Scientist: The target is an acetyltransferase from Pseudomonadota: MTDPVITYTETGGKGRYLARVDGIDAEAELTLSKMSDRAIIVDHTGVPDALRGQGIGAALARRVIEDARAAGQRIVPLCPFFKAYAHRHREELADVIQW

The starting minibinder is: QFLIKSLEMPVGNYSFYLFVIADKNGNVKEIYVHVRNKNPGKPPSAKTIKKLEKLKKELKKIAEKYKDLSIDELIKKMAEKKDELAEKFKKALQ

Co-folded model of the target and the binder:
């Protein structure tokens, strides 16, 4: 199993993580809005069927959390997938998730 | 070291979220409005996007009237207005 390659771009106060797996012609995404320098809103996570069952959604979630911690930001979880992920890991993520 | 509190105002296929950011003493520093489309398979038309942006600005202006209150008092004031504003916004989006 090949680890996903995750890239991040931002434009006009919005951010987008993209995840690809070598050999699969499909792209998963996680999108966010920048509320302020210290807070972001995770609004959407999309994993196409071709990438299901490979933990790609969780990899995207871990990456945005890692980046938010490094930037001193808190995350508001509005996306249902990300919200469920954050809830399952709530003790570990208490420092970064804004309920 | 800051506080964030929010109020969700559901309006049809959308939810307007009012986010209020304050210092650790509860003094309001920033007010932000976010709109989420609860049905992403039906993206809004250009006309609807324009209406949504106008309503976001209106909600922000209303909340800013209470910016001198504490974050808890501001949220309480807006919660008292929530149902009336949601009805008004629903009509504006029709």
């Amino acid at each position: 199993m090949t680890d996903p390659v995750i890239t991040y771009t931002e434009t006009g106060g919005k951010g987008r993580y993209l995840a690809r797996v070598d050999g699969i012609d499909a792209e998963a995404e996680l999108t966010l809005s920048k509320m302020s320098d210290r807070a972001i809103i995770v609004d959407h996570t999309g994993v196409p069927d071709a990438l299901r069952g490979q933990g790609i959604g969780a990899a995207l979630a871990r990456r945005v959390i890692e980046d938010a911690r490094a930037a001193g930001q808190r995350i508001v979880p509005l996306c249902p997938f990300f919200k469920a992920y954050a809830h399952r890991h709530r003790e570990e993520l208490a420092d970064v998730i804004q309920w | 070291q800051f506080l964030i509190k929010s109020l969700e105002m559901p309006v049809g296929n959308y939810s307007f979220y009012l986010f209020v950011i304050a210092d650790k003493n509860g003094n309001v520093k920033e007010i932000y409005v976010h709109v989420r489309n609860k049905n992403p398979g039906k993206p809004p038309s250009a006309k609807t996007i324009k209406k949504l942006e106008k309503l976001k600005k209106e909600l922000k202006k209303i909340a800013e009237k209470y910016k001198d209150l504490s974050i808890d008092e501001l949220i309480k004031k807006m919660a008292e207005k929530k149902d009336e504003l949601a009805e008004k916004f629903k009509k504006a989006l029709q």

Colleague: All the structures and binding outcomes here are predictions, with no experimental measurements behind them.

Scientist: What does Arg36Asn/Lys54Ala do to the binder?

Colleague: It is expected to hurt binding. Arg36, on the binder's third strand, hydrogen bonds to the backbone of target Asp43, while the shorter Asn makes no lasting contact. Position 54, in the first helix, is off the interface, so the lost bond is the likelier cause. The starting design remains the parent sequence.

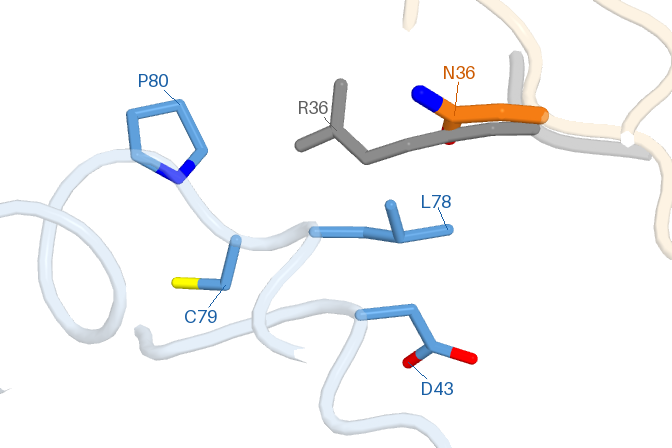
Arg36Asn near target Asp43 and Pro80, with the old side chain gray, the new one orange and target residues blue. Here and below, any dashes link polar atoms that lie close in one sampled model; the discussion ignores those that don't recur across predictions.

Scientist: How about Tyr32Phe/His34Asn/Lys42Arg/Lys56Ala?

Colleague: That step is expected to hurt badly. On the third strand, Phe32 keeps the packing against target Met35 and Ile41 and adds Ser33. Asn34 hydrogen bonds to target Ser33 and Asp43 but gives up histidine's contact with Ile41. Binder Phe2 also loses its backbone hydrogen bond to target Arg74. Either loss could matter, whereas positions 42 and 56 have no steady contacts.

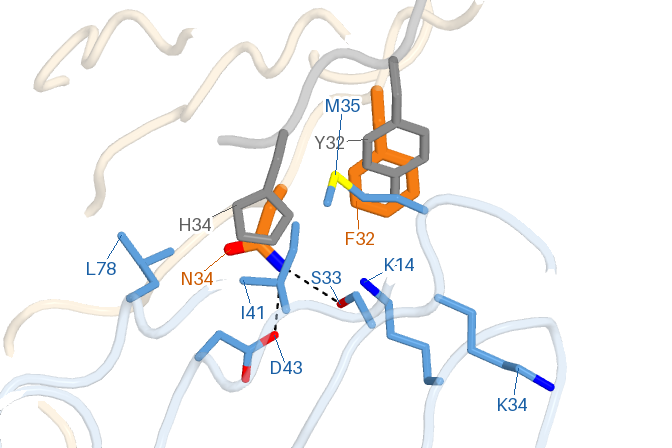
Tyr32Phe/His34Asn beside target Ser33, Met35, Ile41 and Asp43.

Scientist: And Leu3Gln/Ile21Thr/Glu30Asp/His34Phe?

Colleague: These edits are expected to hurt. Phe34 spreads across target Ser33, Ile41, Asp43 and Leu78, but cannot hydrogen bond to Asp43 as histidine does. On the second strand, Thr21 only grazes target Met35, where Ile rests firmly. Asp30 settles against target Ser36, apparently without compensating, and position 3 stays marginal.

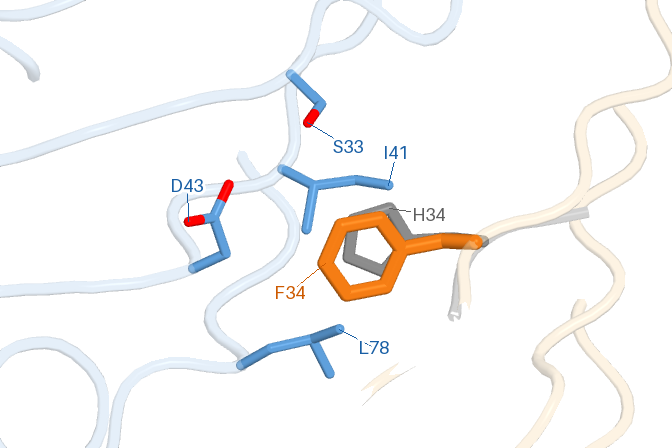
His34Phe among target Ser33, Ile41, Asp43 and Leu78.

Scientist: What happens with Val11Ala/Ile21Glu?

Colleague: The pair is expected to help, and it enters the parent sequence. Glu21 trades packing against target Met35 for a hydrogen bond to Ser36 and a salt bridge with Arg38, while binder Ile4 picks up contact with that methionine. Position 11 makes no steady contact, so the gain probably comes from matching a carboxylate to this polar, positively charged patch.

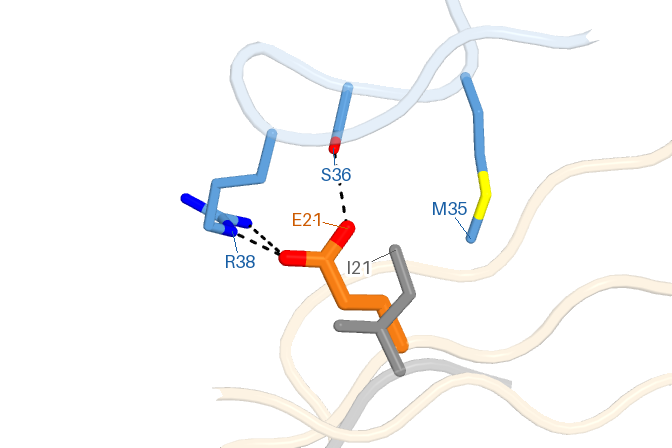
Ile21Glu next to target Met35, Ser36 and Arg38.

Scientist: From there, what about Tyr32Asn/His34Phe/Met78Ile?

Colleague: It is expected to hurt considerably. The small, polar Asn32 hardly reaches target Met35 and leaves Ile41, both of which the tyrosine ring covers. Phe34 lies against target Ser33 and Ile41 but loses Asp43. Position 78, in the second helix, is away from the target, so the third-strand losses look responsible.

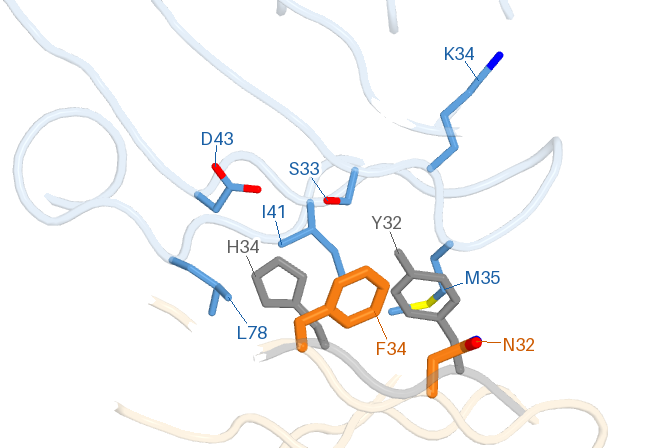
Tyr32Asn/His34Phe with target Ser33, Met35, Ile41 and Asp43.

Scientist: How does Phe2Pro/Phe19Tyr/Val20Leu/Tyr32Ile fare?

Colleague: This step is expected to hurt a great deal. Phe2, in the binder's opening loop, rests against target Arg38 and Arg74 and makes a backbone hydrogen bond to the latter; proline keeps none of that. Ile32 loses target Ile41, Tyr19 on the second strand loses target Leu78, and position 20 remains peripheral. New contacts from binder Ile4 and His34 to target Val76 and Leu78, respectively, seem insufficient.

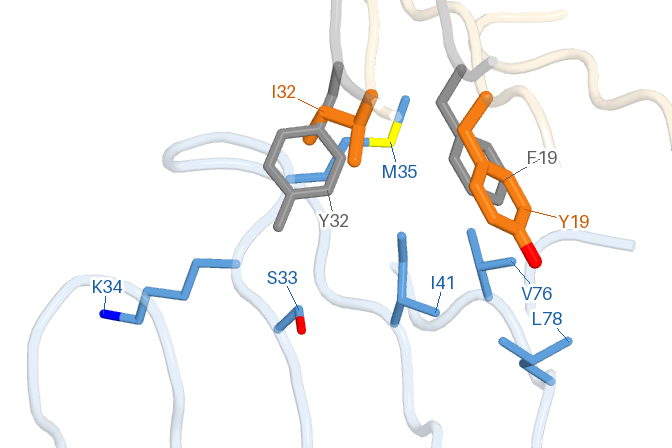
Phe19Tyr/Tyr32Ile facing target Met35, Ile41, Val76 and Leu78.

Scientist: What of Lys29Glu/Tyr32Phe/Arg36Leu/Ile71Ala?

Colleague: Together they are expected to help, and all are carried forward. On the third strand, Glu29 replaces a positive charge near target Arg38 with a salt bridge, a plausible source of the gain. Phe32 keeps a ring against target Met35 and Ile41 and adds Lys34, while binder Glu21 gains contact with Met35. Arg36, which in the parent sequence now leans on target Pro80, becomes a leucine skimming target Asp43 and Leu78. Position 71 is off the interface. No edit can be credited alone.

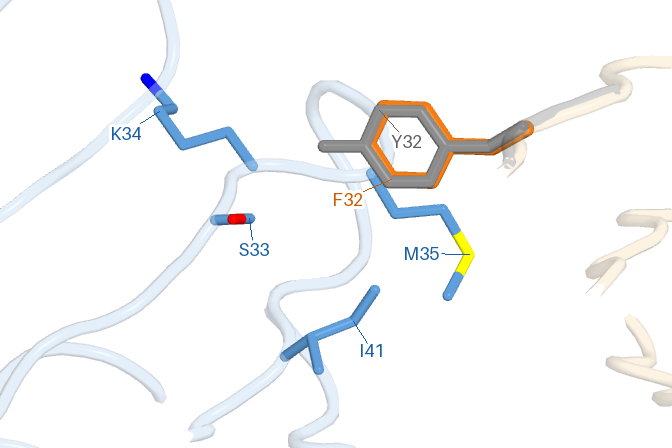
Tyr32Phe beside target Lys34, Met35 and Ile41.

Scientist: Suppose the step is Phe2Tyr/His34Leu.

Colleague: Then it is expected to hurt sharply. Tyr2 retains target Arg38 but loses both the packing and the backbone bond with Arg74. Leu34 retains target Ile41 but has no polar group to offer Asp43. Even with some packing rearranged elsewhere, these lost anchors probably dominate.

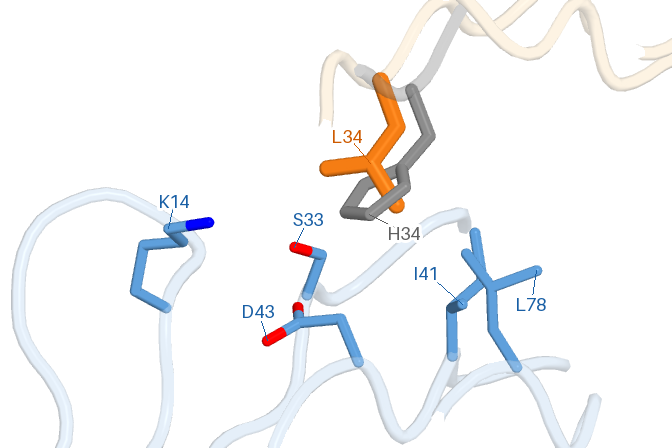
His34Leu near target Ser33, Ile41 and Asp43.

Scientist: What comes of Phe19His/Glu21His/Phe32Ile?

Colleague: They are expected to hurt severely. The variant cannot be placed reliably on the target, so its contacts are unknown. The edits remove the phenyl rings covering target Met35 and Ile41, along with a carboxylate paired with Arg38, which may weaken the hydrophobic and charged patches at once.

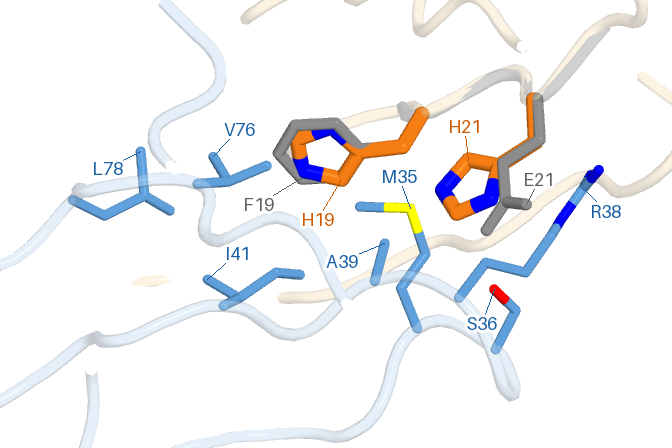
Phe19His/Glu21His laid onto the parent sequence's pose, near target Met35, Ser36, Arg38 and Ile41.

Scientist: And Phe2Tyr/Phe19Leu/Glu29Arg?

Colleague: That combination is expected to hurt greatly. Arg29 puts a positive charge beside target Arg38, turning a salt bridge into likely repulsion. Leu19 falls short of target Val76, and Tyr2 again lets go of target Arg74. Binder Glu21 also loses its bond to target Ser36. Binder Ile4 gains target Val76 and a backbone bond to Gln98, apparently too little in return.

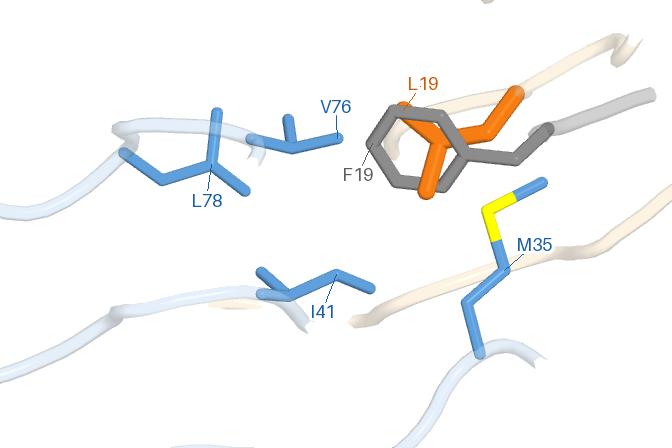
Phe19Leu among target Met35, Ile41, Val76 and Leu78.

Scientist: Where does Ser6Gln/Glu30Lys/Leu52Gln lead?

Colleague: It is expected to help, giving a new parent sequence. Lys30, on the third strand, hydrogen bonds to the backbone of target Met35, where Glu has no lasting contact. Lysine's long side chain can donate to a backbone carbonyl, which may explain the gain. Still, Gln6 on the first strand now brushes target Val76 and Trp99, and Gln52 changes a helix away from the interface, so the credit is uncertain.

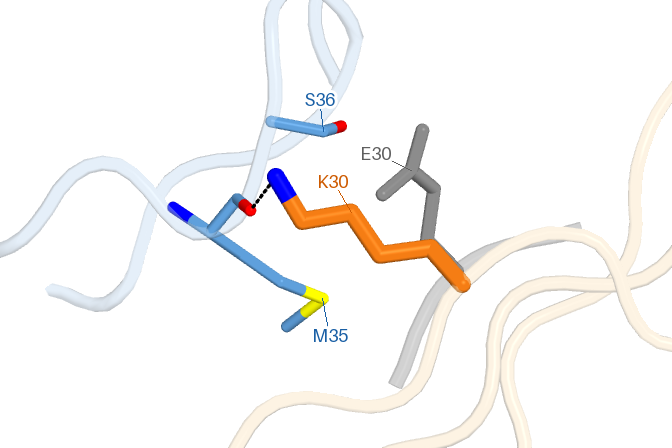
Glu30Lys alongside target Met35 and Ser36.

Scientist: What about Ile4Thr/Gln6Phe/Lys30Phe?

Colleague: This is expected to hurt substantially. On the first strand, Thr4 stays against target Gln98 and forms a backbone bond there, but loses Met35. Phe30 lies against target Met35 and Ser36 without lysine's hydrogen bond, and Phe6 only skims target Trp99. Binder Phe2 also loses its packing with target Arg74. The added rings do not seem to replace what goes.

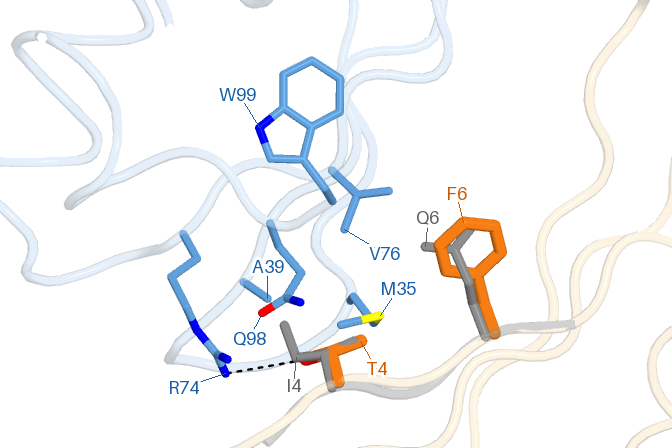
Ile4Thr/Gln6Phe near target Met35, Val76, Gln98 and Trp99.

Scientist: How does Glu21Ile/Glu29Lys/His34Leu come out?

Colleague: It is expected to hurt badly, and no dependable bound arrangement emerges. Positions 21 and 29 revert to their starting residues, removing the acidic partners of target Arg38, while Leu34 cannot hydrogen bond to target Asp43. Losing polar anchors on both sides of the hydrophobic patch is a reasonable explanation.

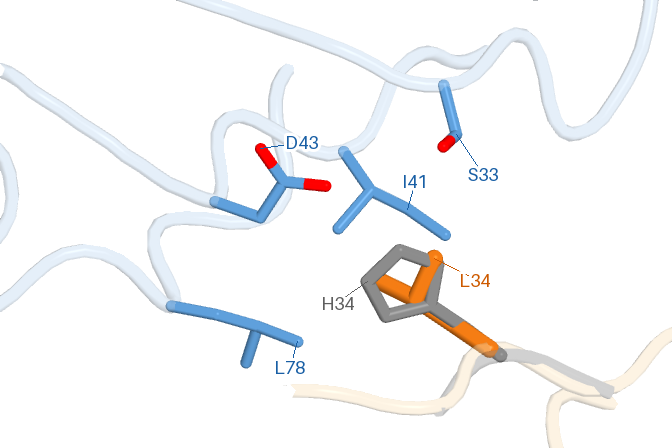
His34Leu laid onto the parent sequence's pose, beside target Ser33, Ile41 and Asp43.

Scientist: And Tyr17Thr/Glu21Met/Phe32Leu/His34Trp?

Colleague: Those are expected to hurt heavily, with the binder's placement too uncertain to read contacts. In the parent sequence, Tyr17 on the second strand covers target Leu78, and Phe32 covers target Lys34, Met35 and Ile41. Shrinking both, removing the charge at 21 and enlarging the ring at 34 could each contribute.

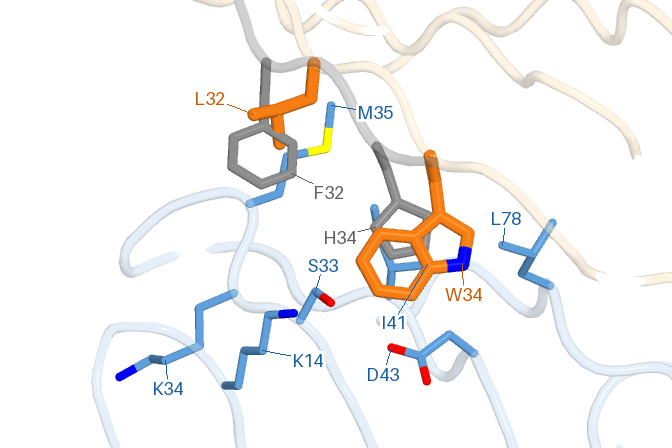
Phe32Leu/His34Trp with target Lys34, Met35, Ile41 and Asp43.

Scientist: What does Phe2Asp/Tyr17Leu/Glu29Asp/Lys30His do?

Colleague: The step is expected to hurt markedly. Much survives: Leu17 still meets target Leu78, Asp29 pairs with target Arg38, and His30 bonds to the backbone of target Met35. But Asp2 leaves target Arg38 and Arg74, and binder His34 loses its hydrogen bond to target Asp43. An acid near arginines is not automatically useful; position 2 seems to need a ring lying against them.

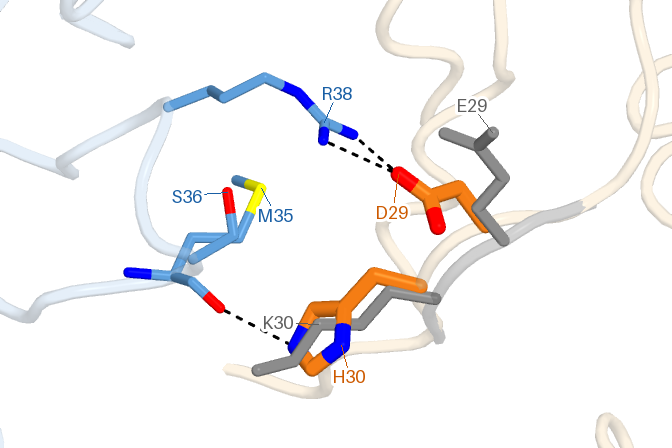
Glu29Asp/Lys30His next to target Met35, Ser36 and Arg38.

Scientist: How about Phe2Trp/Ile4Tyr/Glu21Tyr/Phe32Lys?

Colleague: It is expected to hurt severely, and the modelled complex is too doubtful to show why. Larger rings at 2 and 4 might crowd the interface, Tyr21 cannot form a salt bridge with target Arg38, and Lys32 would bring a charge to the target's hydrophobic Met35 and Ile41.

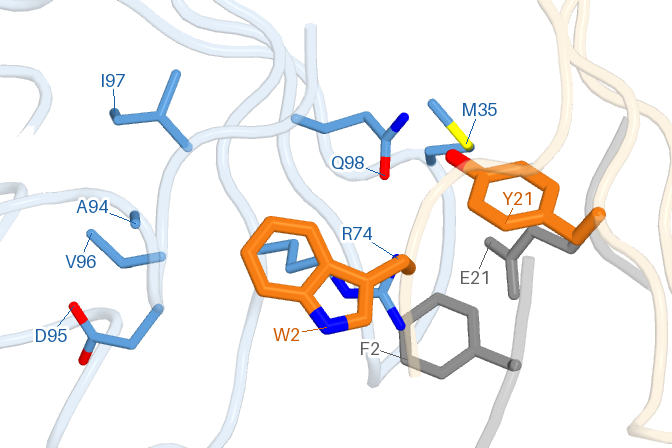
Phe2Trp/Glu21Tyr laid onto the parent sequence's pose, with target Met35, Arg74 and Gln98.

Scientist: What follows from Ile4Leu/Glu21Ile/Phe32Asn/His34Tyr?

Colleague: These are expected to hurt a great deal. Tyr34 packs broadly and keeps the hydrogen bond to target Asp43, but Ile21 loses the polar links to target Ser36 and Arg38. Asn32 leaves target Ile41 and bonds to the Met35 backbone, while binder Lys30 loses its own bond there. Leu4 shifts from target Met35 to Ala39. Wider contact at one position apparently cannot offset the rest.

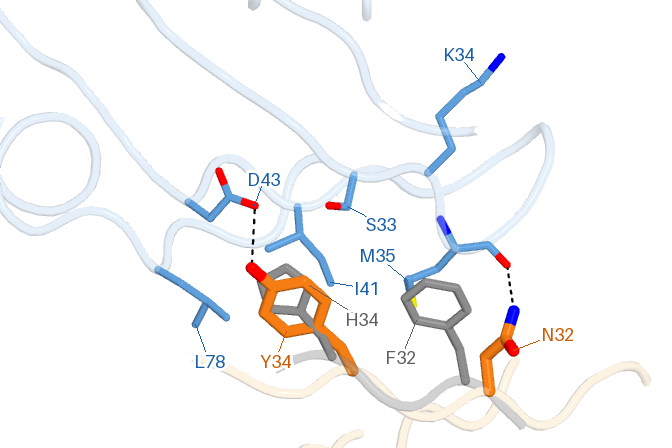
Phe32Asn/His34Tyr facing target Ser33, Met35, Ile41 and Asp43.

Scientist: And Phe2Gly/Ile4Leu?

Colleague: That pair is expected to hurt strongly. Leu4 keeps isoleucine's contacts with target Met35 and Gln98, whereas Gly2 loses its hold on target Arg38 and Arg74. This points to the missing ring, perhaps compounded by a more flexible loop.

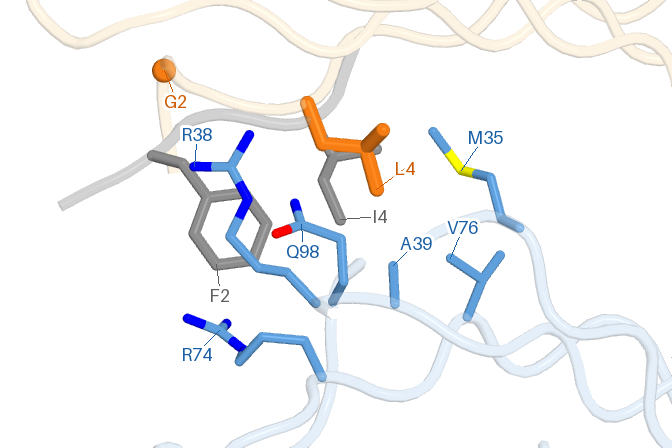
Phe2Gly/Ile4Leu near target Met35, Arg38, Arg74 and Gln98.

Scientist: Which design is best overall?

Colleague: The one combining Val11Ala/Ile21Glu, Lys29Glu/Tyr32Phe/Arg36Leu/Ile71Ala and Ser6Gln/Glu30Lys/Leu52Gln: QFLIKQLEMPAGNYSFYLFVEADKNGNVEKIFVHVLNKNPGKPPSAKTIKKQEKLKKELKKIAEKYKDLSADELIKKMAEKKDELAEKFKKALQ

It is predicted to bind far better than the start, with a confidently modelled interface.

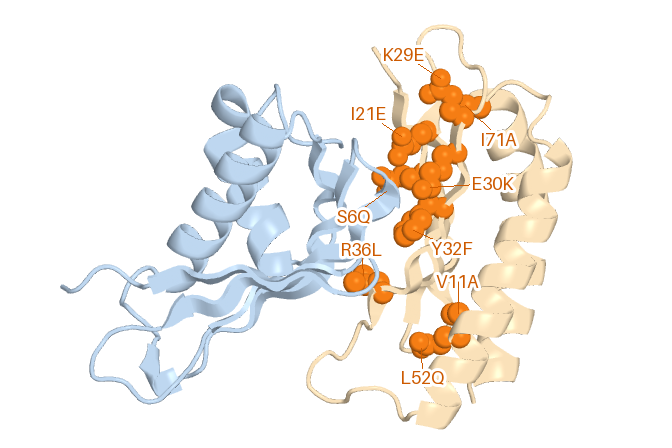
The final complex, with the target pale blue, the binder pale orange and side chains that differ from the start as orange spheres.

Scientist: So what does this target want from a binder?

Colleague: The predictions favor a hydrophobic center with polar anchors around it. Binder Phe19 and Phe32 cover target Met35 and Ile41, with Phe19 also reaching Val76. Beside them, binder Ile4 meets target Met35 and Gln98, and binder Tyr17 and Leu36 meet target Leu78. Around that center, they favor acids at 21 and 29 for target Arg38, a donor such as Lys30 for the target's Met35 backbone, His34 to both touch target Ile41 and bond to Asp43, and Phe2 against target Arg38 and Arg74.

They disfavor replacing Phe2 or His34, even with other aromatics, putting smaller or polar side chains at 19 or 32, and placing a positive charge at 29. Since the edits come in groups, these preferences are inferred from recurring patterns, and the clearest is that extra packing seldom makes up for a lost anchor.